Engineer: The target is the bacterial cell division protein ZapA.

Target sequence: MSSQTNVSLDVAIMGREFRVACPEDERESLLQAVTFLDRKMREIRDHGKVIGLERIAIMAALNITHDYLAAKPINPDDHLHREQLGRMAGLLDQALAQQDNLF

Starting minibinder: SSPAEEEPYRRFRQVMAALEAGDSSEEFARLFTAFAAAVFTELDNDDGGLSEEAKRHLRLVITTLLAIVDEDNS

A model of the two together, with the target as the first chain:
């Protein structure tokens, strides 16, 4: 039985190389997450004129977080939370669609 | 409603406001870190809305994005 050990992986995102550490038994999951993230960031870049890798990363994080949190089951006690997530999604969609007017 | 329940949305609004204002990369990094922390807190408090696999995937994504943001501001 092997102990949990961390490994460092060199991954490429948007053409830049990053070193990311993860538990060895999560290596495949990390590579899947990186591939998903790279695709999402390239989509954000291609849809608009977002300036800089940092801003593209932030937009990707907001989009991905919304998708995951919006998948939660509806709960009467969580009604306000779901409405806030919906407004987040609307703001994100507007920003991605209206690159000429990023206000 | 508790501050923790609203925290990801509040931090999201702060990030969007900074984007509209044309704030510095350092300010974006600070706001993103606060947003990431709010997301991690939401995932820690989630008792069944998301599978453990989904939580792990989102944590890995956010952690990778933090590395990107930190490298650009080092």
């Amino acid at each position: 039985m092997s102990s949990q050990t961390n490994v460092s992986l060199d991954v490429a995102i948007m053409g830049r190389e990053f070193r990311v550490a993860c538990p060895e038994d999560e290596r495949e999951s990390l590579l899947q997450a990186v591939t998903f993230l790279d695709r999402k960031m390239r989509e954000i870049r291609d849809h608009g004129k977002v300036i800089g890798l940092e801003r593209i990363a932030i937009m990707a994080a907001l989009n991905i977080t919304h998708d995951y949190l919006a998948a939660k089951p509806i709960n009467p006690d969580d009604h306000l939370h779901r409405e806030q997530l919906g407004r987040m999604a609307g703001l994100l969609d507007q920003a991605l669609a209206q690159q000429d007017n990023l206000f | 409603s508790s501050p923790a329940e609203e925290e990801p949305y509040r931090r999201f609004r702060q990030v969007m406001a900074a984007l509209e204002a044309g704030d510095s990369s350092e300010e974006f990094a600070r706001l993103f870190t606060a947003f990431a922390a709010a997301v991690f807190t939401e995932l820690d408090n989630d008792d069944g809305g998301l599978s453990e696999e989904a939580k792990r995937h989102l944590r890995l994504v956010i952690t990778t994005l933090l590395a990107i943001v930190d490298e650009d501001n080092s």

Analyst: Every structure and binding outcome here comes from computed predictions, with nothing measured.

Engineer: The first step is D72L, in the binder's third helix. How does it fare?

Analyst: It ranks far higher and becomes the baseline. The aspartate forms a salt bridge with target R16, which the leucine gives up to lie against target L53 and E54. Binder I62 and I68 lose contact with target A61 and L53, respectively. The likely reading is that covering nonpolar surface here is worth more than the charge pair.

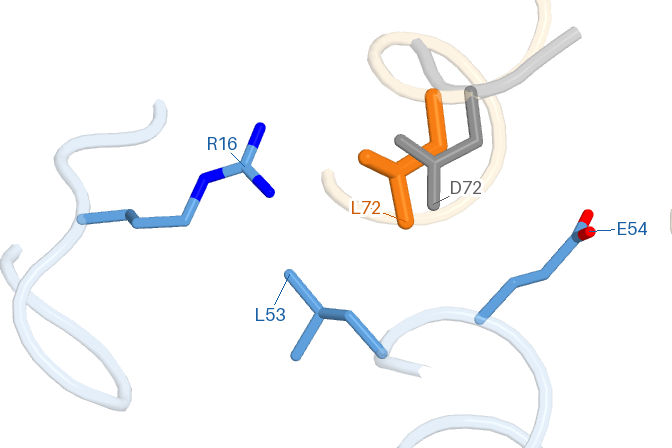
D72L beside target R16, L53 and E54, with the old side chain gray, the new one orange and target residues blue. Here and below, any dashes link polar atoms that lie close in one sampled model; a bond that most other predictions lack is treated as absent in the text.

Engineer: With L72 in place, what does T63V do on the same helix?

Analyst: The modelled interface is essentially unchanged, so T63 stays. Threonine and valine both only graze target V20 and A21. Exchanging a hydroxyl for a methyl probably matters little at such a peripheral position.

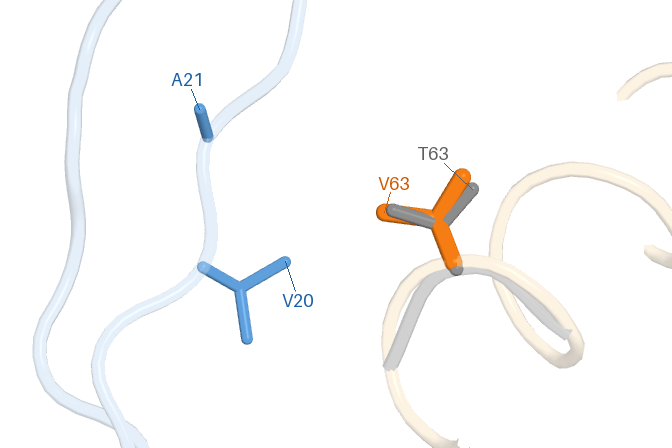
T63V with target V20 and A21.

Engineer: And L65V, a little further along?

Analyst: That is expected to enhance affinity, and it joins the baseline. Valine meets the same target residues as leucine, L37, A57 and A61, while binder L58 gains contact with target I64 and T65. The shorter side chain may let the helix settle more snugly against this hydrophobic patch.

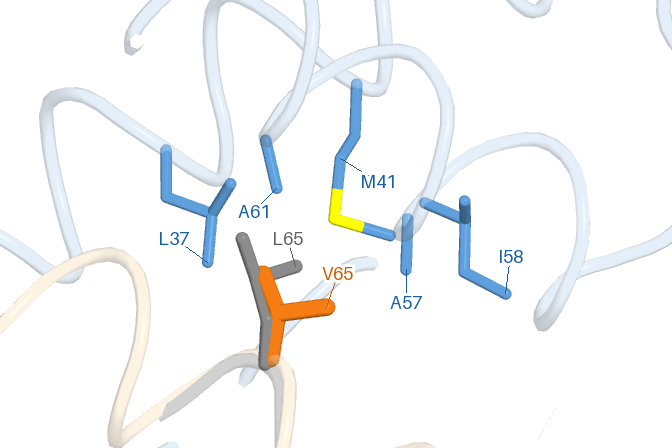
L65V among target L37, M41, A57, I58 and A61.

Engineer: What about F12R in the first helix together with E42F in the second?

Analyst: The pair ranks about level with the baseline and is not kept. Binder F12 touches target L62, M88, L91 and L92, whereas arginine retains only L62. At binder position 42, a salt bridge to target K72 gives way to nonpolar contact with L69 and M88. Binder E6 also loses its hydrogen bond to target Q84 but escapes the like charge of D78. Gains and losses may cancel.

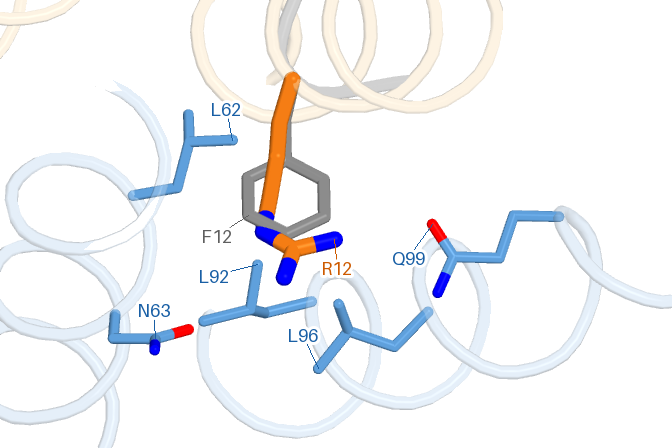
F12R with target L62, N63, L92, L96 and Q99, the old binder laid onto the new pose.

Engineer: How does E42F do alone?

Analyst: By the model, the design is about as likely to bind as before, so E42 remains. Phenylalanine again trades the salt bridge with target K72 for contact with L69. Binder Y9 also picks up target L69 and H81 while leaving R87. A charge pair and a nonpolar contact seem to serve similarly at position 42.

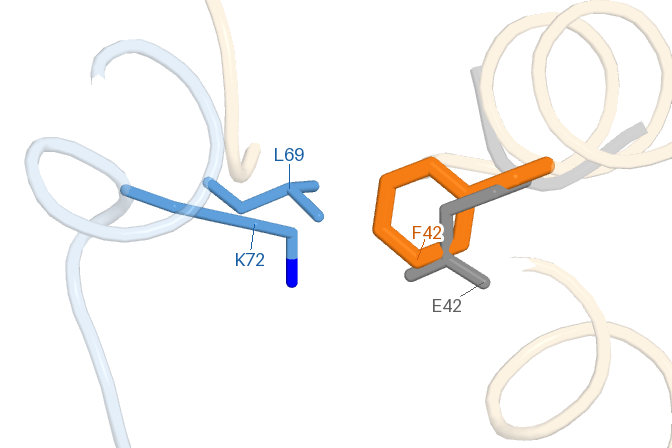
E42F with target L69 and K72.

Engineer: The next step pairs S25Q with F35W, both in the second helix. What happens?

Analyst: Predicted affinity holds steady, and neither is carried forward. Serine's hydrogen bond to target E54 is replaced by glutamine resting against that residue. Tryptophan keeps phenylalanine's contacts with target L62 and T65 and adds A61, but binder M16 loses target L62. There appears to be room for the larger ring, with no net benefit in this pairing.

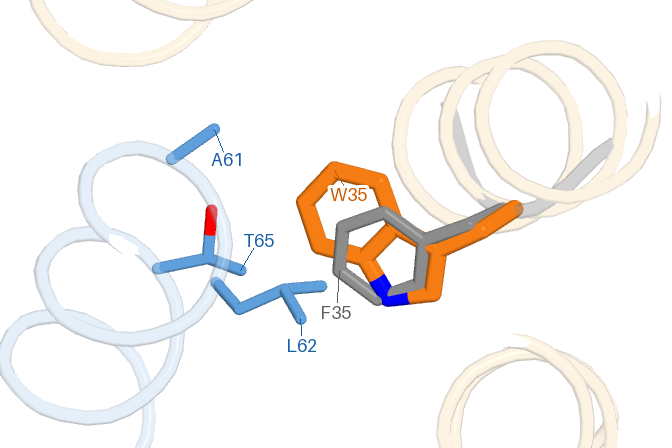
F35W with target A61, L62 and T65.

Engineer: What comes of F28L in the second helix plus L72V?

Analyst: The ranking hardly moves, so the baseline stands. Leucine at binder position 28 lies against target R55, just as phenylalanine does. Valine at 72 keeps target E54 but no longer reaches L53, which binder I68 now covers. That compensation may be why the smaller side chains are tolerated.

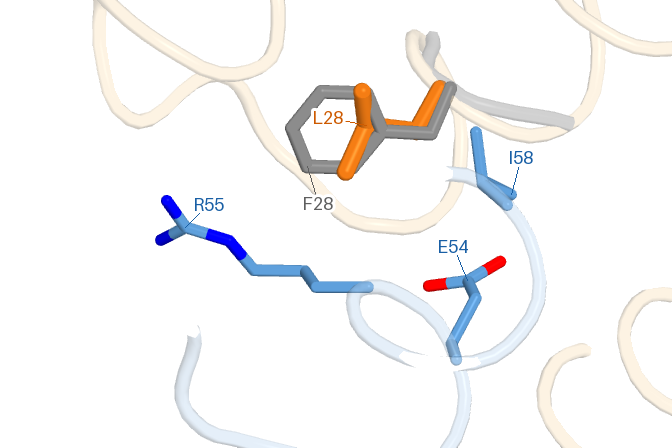
F28L with target E54, R55 and I58.

Engineer: And A4T, near the start of the first helix?

Analyst: It is expected to be neither a stronger nor a weaker binder, and A4 stays. Either residue only brushes target L80, so threonine's extra bulk and hydroxyl presumably have little to work with.

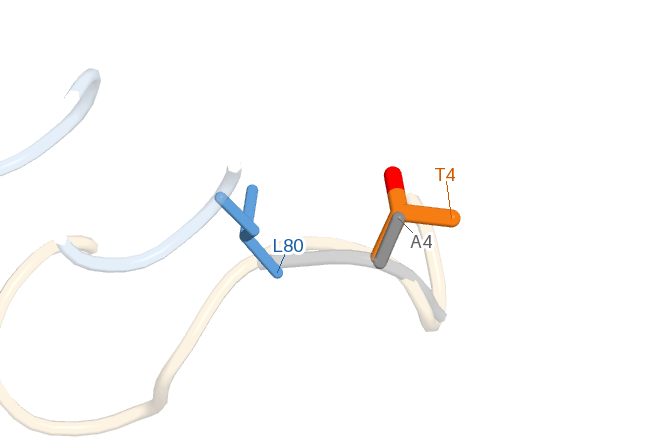
A4T with target L80.

Engineer: Suppose F28N is combined with I62R, in the third helix.

Analyst: The modelled interface deteriorates, and both mutations are dropped. Asparagine hydrogen-bonds to target R55 in place of the ring's contact. Binder I62 has a glancing contact with target T65, while arginine finds no lasting partner. The binder also shifts, bringing its Y9 against target L69 and A70 and taking its E6 away from target Q84. Making two hydrophobic positions polar may unsettle how the helices sit, though this step cannot separate their effects.

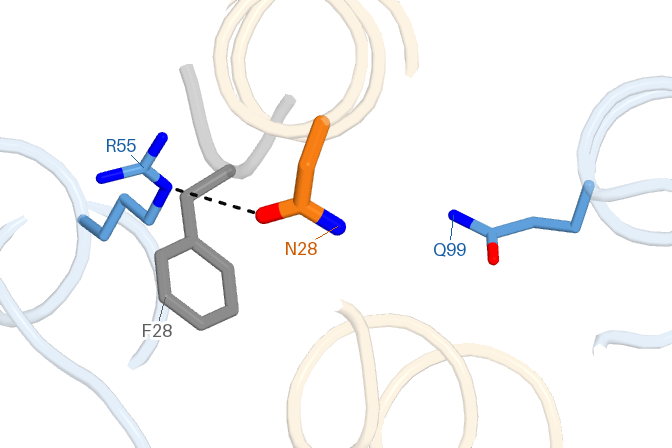
F28N with target R55 and Q99, the old binder laid onto the new pose.

Engineer: Back in the first helix, what do E6N and M16A do together?

Analyst: They leave predicted affinity about where it is and are not adopted. Asparagine removes the like-charge pairing with target D78 and keeps a hydrogen bond to Q84, but loses H81. Methionine reaches target M59, L62 and L91, and alanine only L91. Relief of repulsion, along with new contacts from binder R13 and E20 to target L91 and Q98, might offset the lost packing.

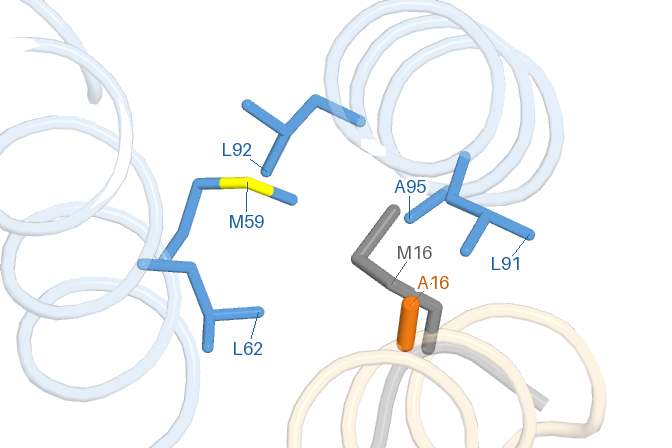
M16A with target M59, L62, L91, L92 and A95.

Engineer: How does V65M compare with the baseline?

Analyst: It is expected to be a weaker binder, so valine stays. Methionine keeps target L37, A57 and A61 and even adds I58, yet binder L58 loses target I64, and the backbone of binder D23 loses a hydrogen bond to target R55. Since valine outranks both leucine and methionine, I infer that a longer side chain here props the surfaces apart.

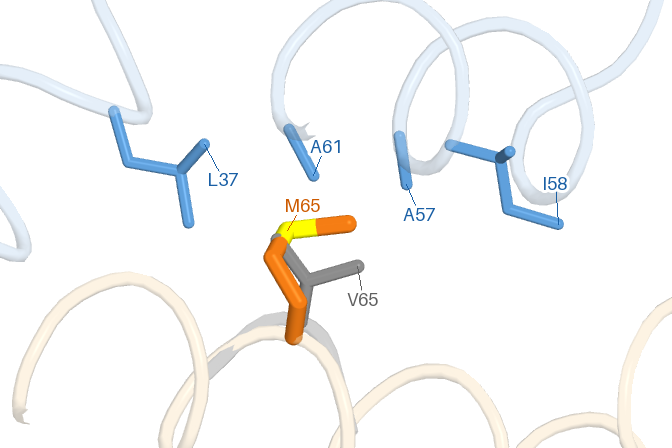
V65M with target L37, A57, I58 and A61.

Engineer: What about P8V with F12R, both in the first helix?

Analyst: This design is more likely to bind, by the model, and both mutations enter the baseline. Proline has no consistent target contact, whereas valine sits against target L69. Arginine again keeps target L62 while giving up M88, L91 and L92, and binder E6 leaves target D78 and Q84. Replacing proline restores a backbone NH and could steady the helix as well as add a nonpolar contact. F12R brings no gain alongside E42F, but P8V never appears alone, so the credit belongs to the pair.

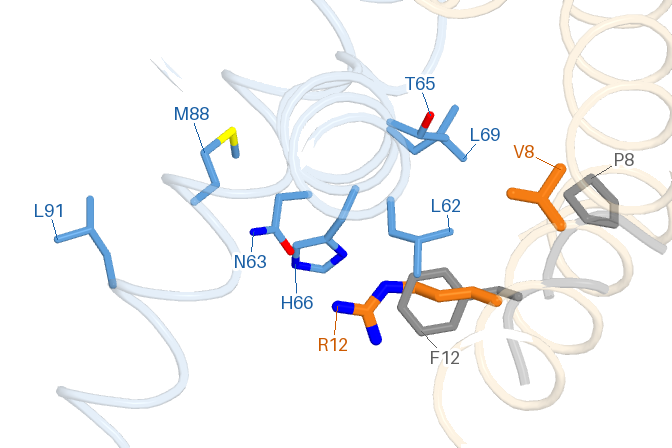
F12R and P8V with target L62, N63, T65, H66, L69, M88 and L91.

Engineer: On that baseline, what does the neighboring mutation Y9W do?

Analyst: It ranks about the same, so Y9 is retained. The tyrosine now only skims target H66, L69 and A70. Tryptophan makes fuller contact with H66 and L69, and binder R12 gains a hydrogen bond to the backbone of target L62. The contacts don't explain why this yields no gain.

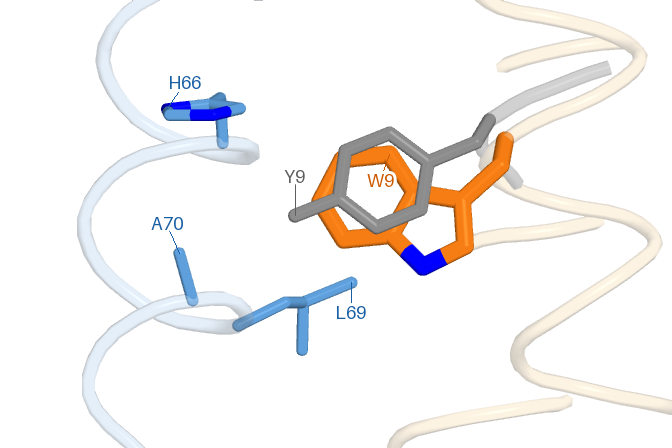
Y9W with target H66, L69 and A70.

Engineer: And Y9N at the same position?

Analyst: Expected affinity is again little changed, and the baseline holds. Asparagine gives up tyrosine's light contacts, while binder E42 gains contact with target L69. With large aromatic and small polar residues ranking alike, position 9 seems to contribute little in this pose.

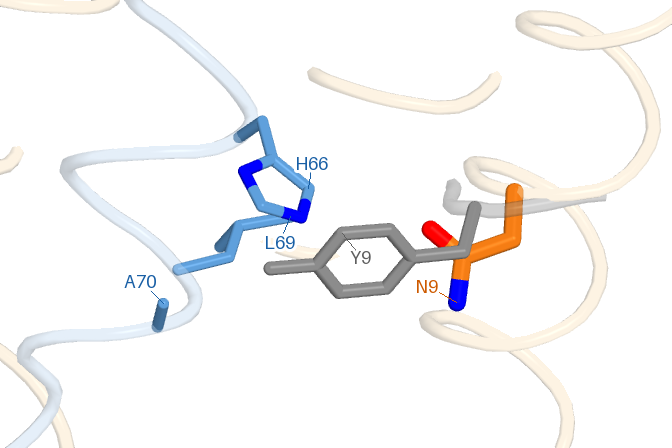
Y9N with target H66, L69 and A70.

Engineer: What happens with F32I and V39W in the second helix?

Analyst: Together they are expected to reduce affinity, so neither is kept. Binder F32 spans target I58 and A61, but isoleucine reaches only I58. Tryptophan keeps valine's contact with target T65 and extends to L69, which binder V8 then loses. Binder R12 and L19 gain contacts, evidently without making up the difference. Poorer filling at 32, displacement of V8, or both could be responsible.

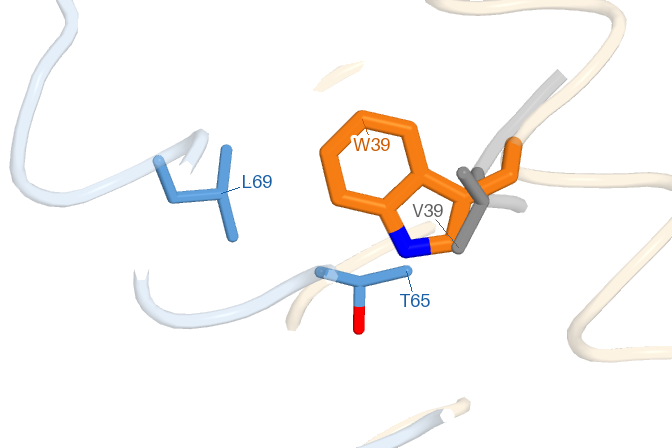
V39W with target T65 and L69.

Engineer: How does F28T fare by itself?

Analyst: The modelled interface is about as good as before, and F28 stays. Threonine loses the contact with target R55 and only grazes I58. Meanwhile, the backbone of binder L19 hydrogen-bonds to target R55, and binder V61 loses target A33. The ring therefore looks dispensable. That casts suspicion on I62R in the earlier pairing with F28N, although both the substitution and the baseline differ.

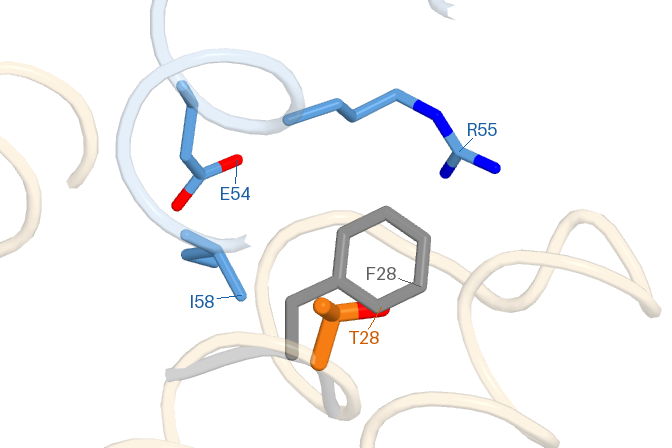
F28T with target E54, R55 and I58.

Engineer: Which design is best overall?

Analyst: The one carrying P8V, F12R, L65V and D72L. It ranks far higher than the start, and its interface is predicted with confidence.

Final sequence: SSPAEEEVYRRRRQVMAALEAGDSSEEFARLFTAFAAAVFTELDNDDGGLSEEAKRHLRLVITTVLAIVDELNS

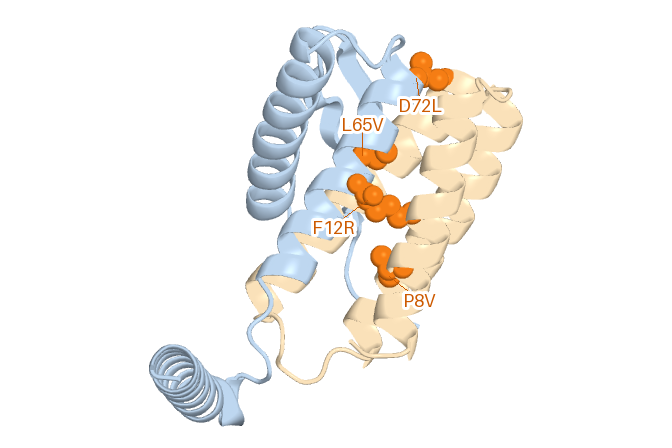
The whole final complex, with the target pale blue, the binder pale orange and side chains that differ from the start as orange spheres.

Engineer: So what does this target want from a binder?

Analyst: The predictions favor a largely hydrophobic face laid along its helices. On the binder's third helix, the clearest preferences are a nonpolar residue at 72, against target L53 and E54, and a compact valine at 65, against target L37, A57 and A61. Binder H57, L58, L60, V61 and I68 extend that face, though no step varies them. On the second helix, F32, F35 and V39 cover target I58, A61, L62 and T65, while binder E42 and D46 pair with target K72. On the first, V8 and R12 are favored together, meeting target L69 and L62.

The predictions argue against aspartate at binder position 72, longer side chains at 65, and the combinations F28N with I62R and F32I with V39W. Binder positions 4, 9, 28, 42 and 63 tolerate the single mutations tried. Extra bulk can add contacts without raising predicted affinity, so the favored side chain seems to be one that fits while preserving its neighbors' contacts.